Q: A tryptophan sits on a helix of the target, UPF0303 protein GKA01_03650 from Acetobacteraceae, near loops rich in acidic residues. What suits such a site? The starting binder is an 88-residue miniprotein.

Target: MAIADDLRMIAKQERELVFAKFDEADAWQLGQFLREWGHTNRAPITIDVRTFNRPLFFFALPGSTPDNTDWIRRKCNVAERYRRSSYAIGLEMTAKDATLEELYGLPLFDYASSGGSFPIMLDKTGMIGSVTVSGLDQRDDHMLVVRAICAVLELDVEHYILEDDKGA

Starting binder: MSPSAQEAERLYQELNQVFDENPSDAASELKKAALRILRAVLAGDNAGAARMVARLRDRYELFGTIMGAAQEAREIIDRMERVQGRRN

A model of the two together, with the target as the first chain:
């Protein structure tokens, strides 16, 4: 797994997975995709779709715990601060052999540089909120969110897949 | 490779297996921390490794409160602490 290849693909995801508009119906579609996926796969995930002003969709599937809700909060804080997915920030920290706390004083209590939170980007406006999942391994949390966004935008997810085993 | 580095590598591999069998956000963070400890041991920075093990213990207690601690991961982290923190 080559971090540089993943970061290039995630940069493409962040640049291209952009909404022309985003309202409560879009949030519902994102939430329903994630909820249906989690139900079908018996995945113990918690789902949060929000703008910075308010939550729009929240759902905890069977097997998830209150800890997942706190992971969502901390992942969202990273995405909001950096205007990038939490997985991209996590991969950059891994490449630097460091943590956000060590380099920037951002406490673990409030920031999780772990995959699973992705910006809701509006064309010409910028980031207005986030789609966040907690409950799987961080790479799977991240890709599940990407899949949901692709589904709502009617984009072919094959153009946005992180590649396995590209480099060790 | 020193016996200490061999033991650290074995413990890291055991941690990875536990976390692969029990995927979660907290498991992902613990894997990242364990990898950093292994790198320090392989570089011969035993003091740095010992400090990182102590911090991992503190962070595991925080993560355990958040996630509901995985018994297997706790046992393996305790073993890593013994190797790095009490070797002097």

A: Nothing here has been made or assayed, so every structure and outcome is a prediction. Each variant is compared with the baseline, the best design up to that point.

Q: What comes of changing the binder's glutamate 29 to aspartate and lysine 31 to glutamine?

A: Both lie in the second helix, where Glu29 rests against the target's Trp71 and Lys31 grazes its Asp137. The variant is predicted to bind more weakly. It has no reliable docked position, so lost reach and lost positive charge are only possible explanations.

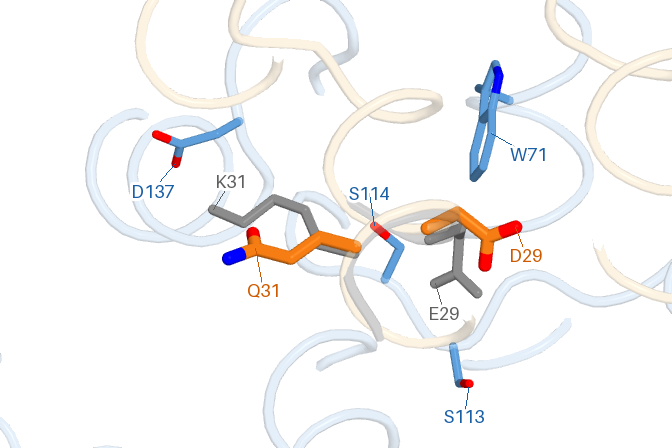
Glutamate 29 to aspartate and lysine 31 to glutamine near the target's Trp71 and Asp137, with old side chains gray, new ones orange and target residues blue. Each close-up shows one of several predicted models, with close polar atoms joined by dashes; only those that persist from model to model count as bonds in the text.

Q: And proline 23 to glutamate with aspartate 25 to tryptophan?

A: Pro23, in a loop, leans on the target's Asp137. Asp25, in the second helix, packs against the target's Trp71, pairs with Lys75 and hydrogen-bonds to Ser134 and the Gly135 and Leu136 backbone. Computed binding goes down, and the placement becomes uncertain. A bulky ring probably cannot replace that polar network, though Glu23 may contribute.

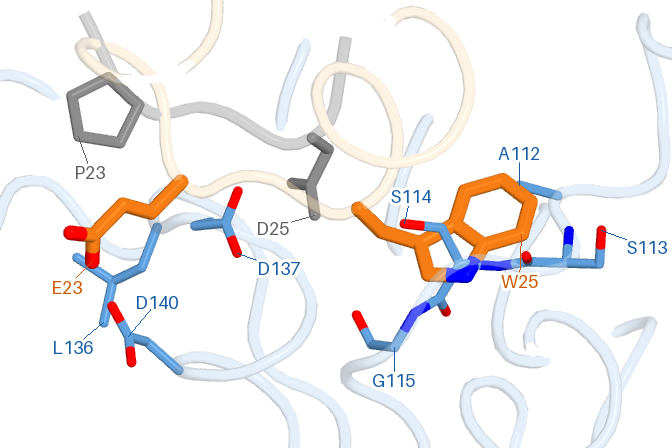
Aspartate 25 to tryptophan and proline 23 to glutamate, overlaid on the baseline pose near the target's Ser114, Leu136 and Asp137.

Q: What about serine 24 to glycine?

A: This loop serine only brushes the target's Gly135, Leu136 and Asp137. Predicted binding is about the same, so the baseline stays. Glycine brushes the same residues, although Pro23 no longer packs against the target's Asp137. The serine side chain seems dispensable.

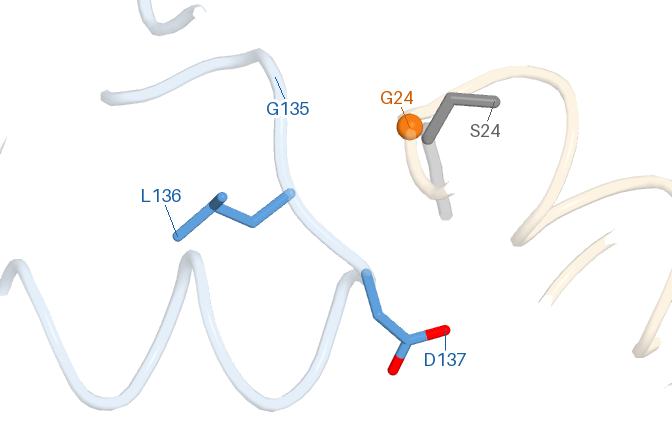
Serine 24 to glycine beside the target's Gly135, Leu136 and Asp137.

Q: Suppose the change is serine 24 to phenylalanine?

A: Starting from those same light contacts, this is expected to reduce affinity. No convincing complex emerges. Since glycine is tolerated, the likely trouble is too little room for a ring beside the target's loop.

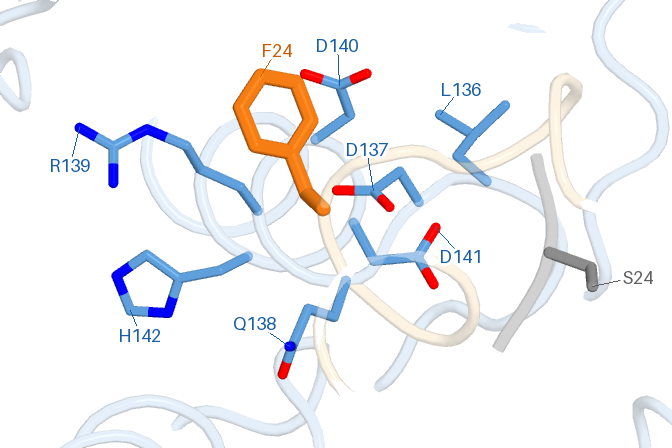
Serine 24 to phenylalanine, overlaid on the baseline pose along the target's stretch from Leu136 to His142.

Q: How about glutamate 29 to aspartate with arginine 36 to lysine?

A: Glu29 lies against the target's Trp71. Arg36, farther along the second helix, forms salt bridges with the target's Asp97 and Glu102 and hydrogen-bonds to the Asp97 backbone. The pair is computed to be unfavorable, with no dependable pose. Both charges are preserved, which suggests that length or shape matters at one position or both.

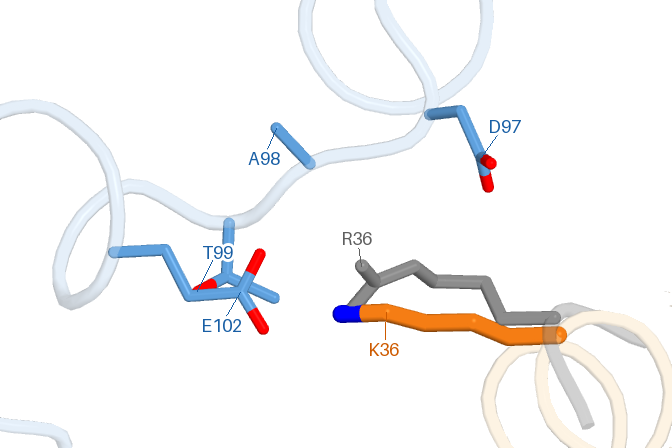
Arginine 36 to lysine, overlaid on the baseline pose near the target's Asp97 and Glu102.

Q: What happens with lysine 31 to arginine and valine 53 to isoleucine?

A: Lys31 just reaches the target's Asp137, while Val53, in the third helix, has no lasting target contact. This variant is predicted to bind more tightly and becomes the baseline. The new residues contact the target no more than the old, but the binder's Leu62 now packs against the target's Phe109. A subtle repacking may be responsible, and neither change can be credited alone.

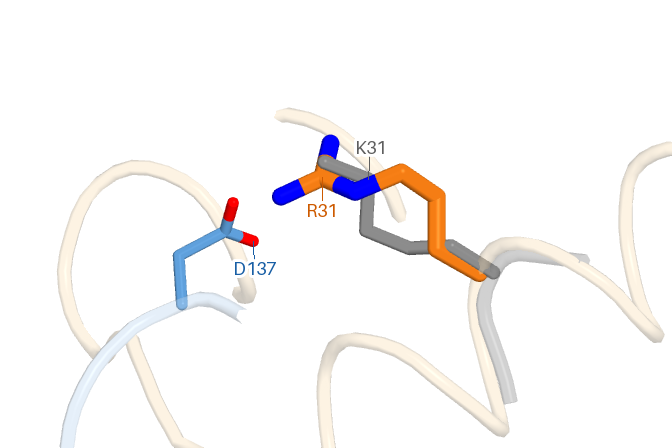
Lysine 31 to arginine near the target's Asp137.

Q: And alanine 40 to arginine?

A: Ala40, in the second helix, makes no steady contact with the target. Computed binding goes up, and the change is carried forward. Arg40 skims the target's Asp97, Arg36 stops packing against that residue, and Arg31 gains a salt bridge to the target's Asp137. Extra positive charge plausibly suits this acidic surface.

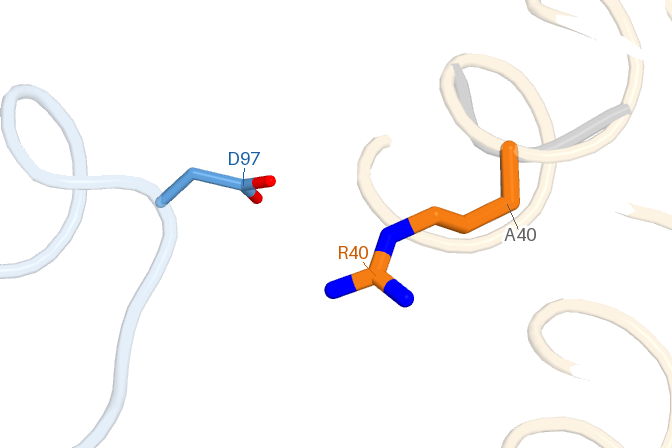
Alanine 40 to arginine near the target's Asp97.

Q: What of serine 28 to aspartate with arginine 59 to lysine?

A: Ser28, in the second helix, hydrogen-bonds to the target's Asp137 and Gln138 backbone. Arg59, in the third, lies against the target's Leu108. The variant is expected to reduce affinity sharply, and its docking is unresolved. Asp28 would put like charges together at the target's Asp137, though the lysine may also cost something.

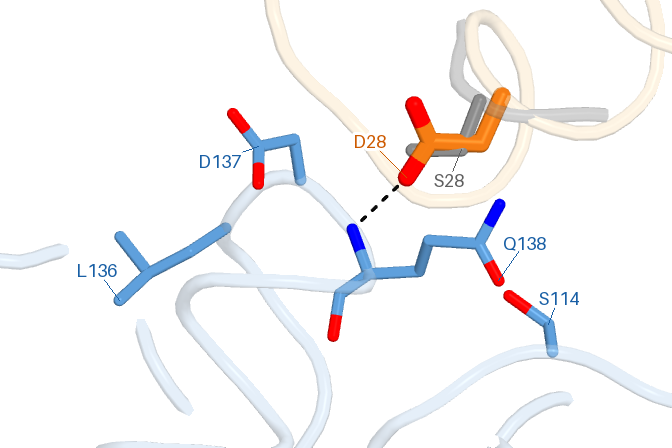
Serine 28 to aspartate near the target's Asp137 and Gln138.

Q: How do arginine 31 to asparagine and arginine 39 to tyrosine fare?

A: These second-helix arginines form salt bridges with the target's Asp137 and Asp97, respectively. The variant is predicted to bind much more weakly, without a trustworthy pose. Neutral replacements cannot keep those charge pairs, a likely cause, but their separate costs are unknown.

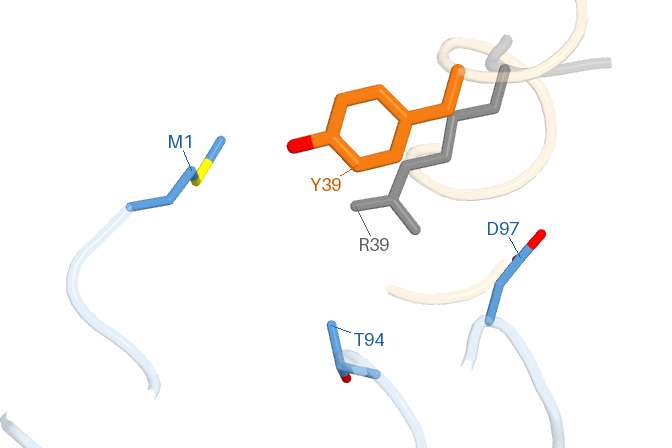
Arginine 39 to tyrosine near the target's Thr94 and Asp97.

Q: What about alanine 8 to leucine with serine 24 to glycine?

A: Ala8, in the first helix, has no steady target contact, and Ser24 brushes the target's Gly135 to Asp137. Together the changes are expected to enhance affinity greatly, giving a new baseline. Their own contacts are unchanged, but the binder's Asp25 gains a hydrogen bond to the target's Asn68, and its Glu29 and Lys32 both bond to the target's Ser114. Glycine alone was neutral on an earlier baseline, so leucine, or the combination, may help seat the second helix.

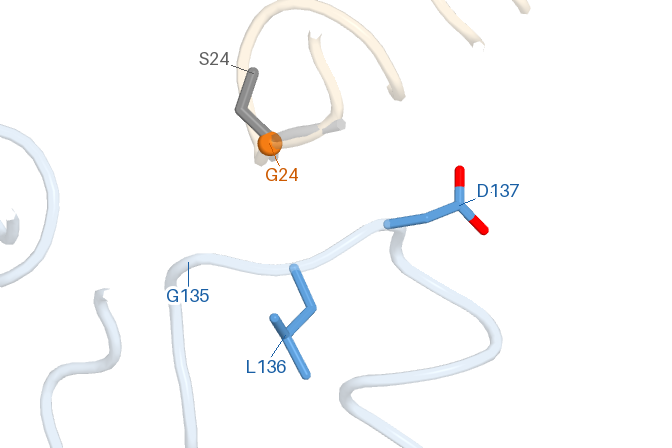
Serine 24 to glycine alongside the target's Gly135, Leu136 and Asp137.

Q: And proline 23 to glutamate with arginine 59 to glutamine?

A: Pro23 now lightly touches the target's Gly135 and Asp137, while Arg59 pairs with its Glu101 and packs against its Leu108. Computed binding goes down steeply. Gln59 keeps the packing but loses the salt bridge, and Glu23 sits near the target's Asp140. The binder's Lys32 also loses its bond to the target's Ser114. Lost attraction and added repulsion may both contribute.

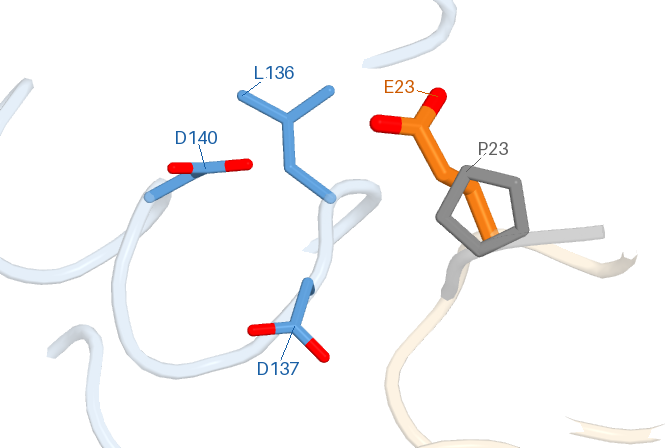
Proline 23 to glutamate near the target's Asp137 and Asp140.

Q: What follows from glutamate 29 to isoleucine and phenylalanine 63 to tyrosine?

A: Both residues pack against the target's Trp71. Glu29 also bonds to its Ser114, and Phe63, in the third helix, touches its Leu108. The pair is computed to be strongly unfavorable. The target's Trp71 stays covered and Tyr63 bonds to its Arg74, but the Leu108 contact disappears, along with hydrogen bonds to its Ser114, Asn68 and Asp137. Covering the tryptophan seems insufficient without the surrounding polar network.

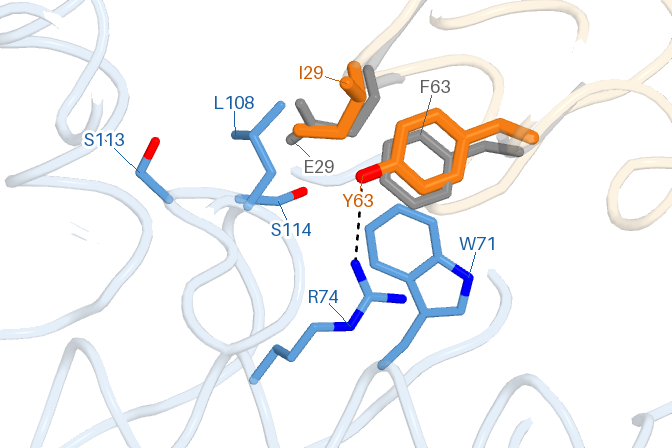
Phenylalanine 63 to tyrosine and glutamate 29 to isoleucine around the target's Trp71, Arg74, Leu108 and Ser114.

Q: How about glycine 24 to serine with lysine 32 to glutamine?

A: Gly24 skims the target's Gly135 to Asp137. Lys32, in the second helix, hydrogen-bonds to the target's Ser114 and Ser113 backbone. Predicted binding is far weaker, and no clear pose forms. Glutamine lacks lysine's reach and charge, which may matter, although restoring serine could also hurt on this baseline.

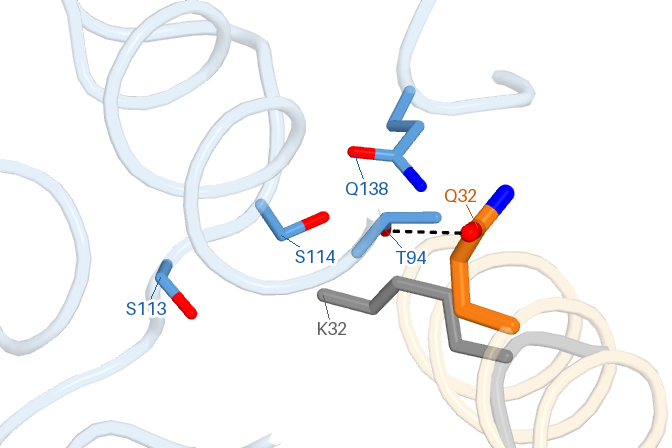
Lysine 32 to glutamine near the target's Ser113 and Ser114.

Q: And lysine 32 to leucine by itself?

A: Lys32 starts with the same bonds to the target's serines. The change is expected to reduce affinity. Leu32 only grazes the target's Thr94 and Gln138, and the binder's Glu29 also loses its bond to the target's Ser114. Leucine's side chain cannot donate hydrogen bonds, so the lysine's amino group probably helps organize this patch.

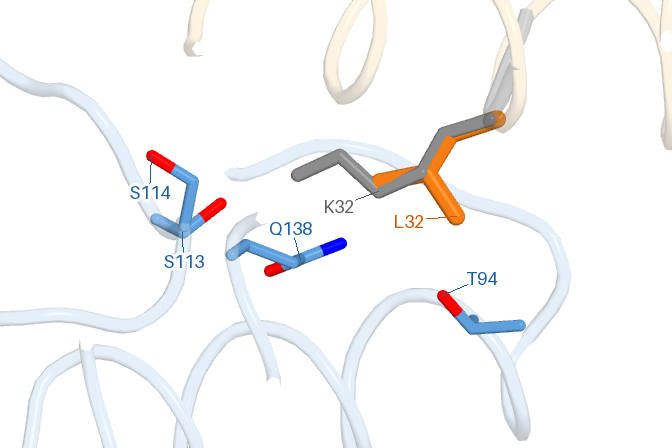
Lysine 32 to leucine among the target's Thr94, Ser113, Ser114 and Gln138.

Q: What about glutamate 29 to serine with phenylalanine 63 to glutamine?

A: Glu29 contacts the target's Trp71 and Ser114, and Phe63 its Trp71 and Leu108. Computed binding goes down by a wide margin. The binder adopts a different pose, in which neither new residue holds a target contact. Removing the packing around the tryptophan probably costs it an anchor.

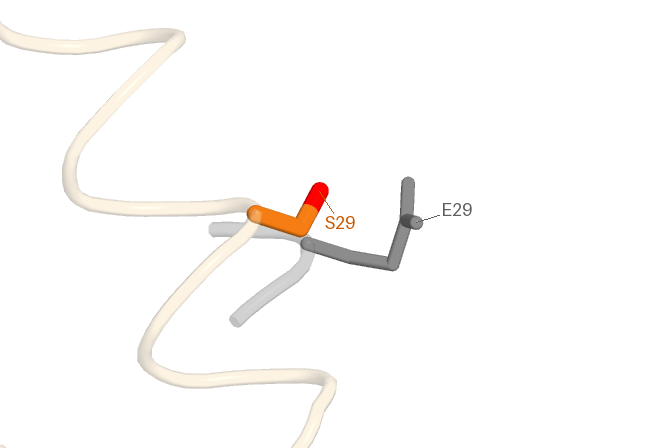
Glutamate 29 to serine, with the baseline binder overlaid on the variant's pose and no target residue close enough to draw.

Q: And tyrosine 60 to phenylalanine with isoleucine 66 to threonine?

A: Tyr60, in the third helix, has no persistent target contact, while Ile66, in the following loop, rests against the target's Asp67. The pair is computed to be favorable and is kept. Thr66 hydrogen-bonds to that aspartate, and the binder's Phe63 gains packing against the target's Arg74. A hydroxyl plausibly suits a carboxylate better than a hydrocarbon does, though Phe60 could help indirectly.

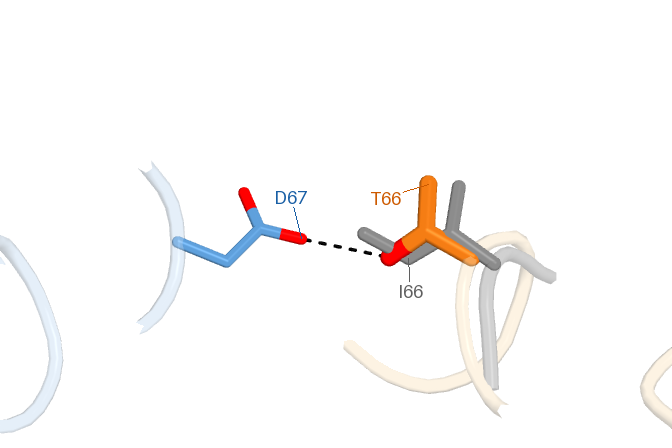
Isoleucine 66 to threonine beside the target's Asp67.

Q: Which design is best overall?

A: That variant, which is predicted to bind far more tightly than the start, with a confidently modelled interface. It carries Leu8, Gly24, Arg31, Arg40, Ile53, Phe60 and Thr66.

Final binder: MSPSAQELERLYQELNQVFDENPGDAASELRKAALRILRRVLAGDNAGAARMIARLRDRFELFGTTMGAAQEAREIIDRMERVQGRRN

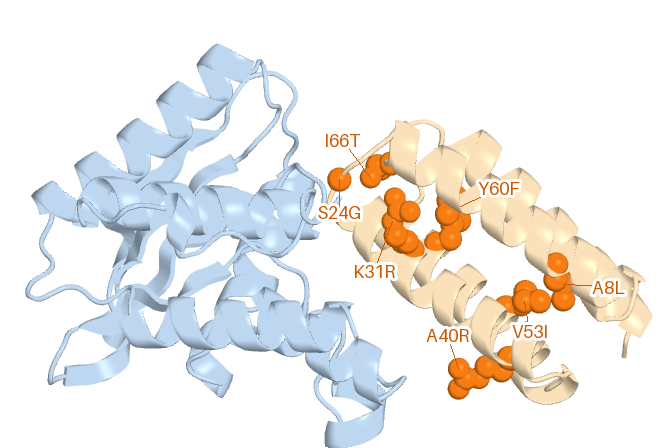
The final complex, with the target pale blue, the binder pale orange and side chains that differ from the start as orange spheres.

Q: What does this target want from a binder?

A: The predictions favor packing around the target's Trp71 from the binder's Glu29 and Phe63, with Leu62 against the target's Phe109. Around that they favor precisely placed polar groups: the binder's Asp25 toward the target's Asn68, Lys75 and Ser134, Ser28 toward Asp137 and Gln138, Glu29 toward Ser114, Lys32 toward the Ser113 backbone, and Thr66 toward Asp67. They also favor the binder's arginines 36, 39, 40, 55 and 59 facing the target's acidic Asp97, Glu101 and Glu102.

They disfavor a bulky ring at binder position 24 and leucine at 32. Less certainly, since these changes come in pairs, they argue against acids at 23 or 28, tryptophan at 25, replacing Glu29 or Phe63, and neutralizing the arginines that face the target.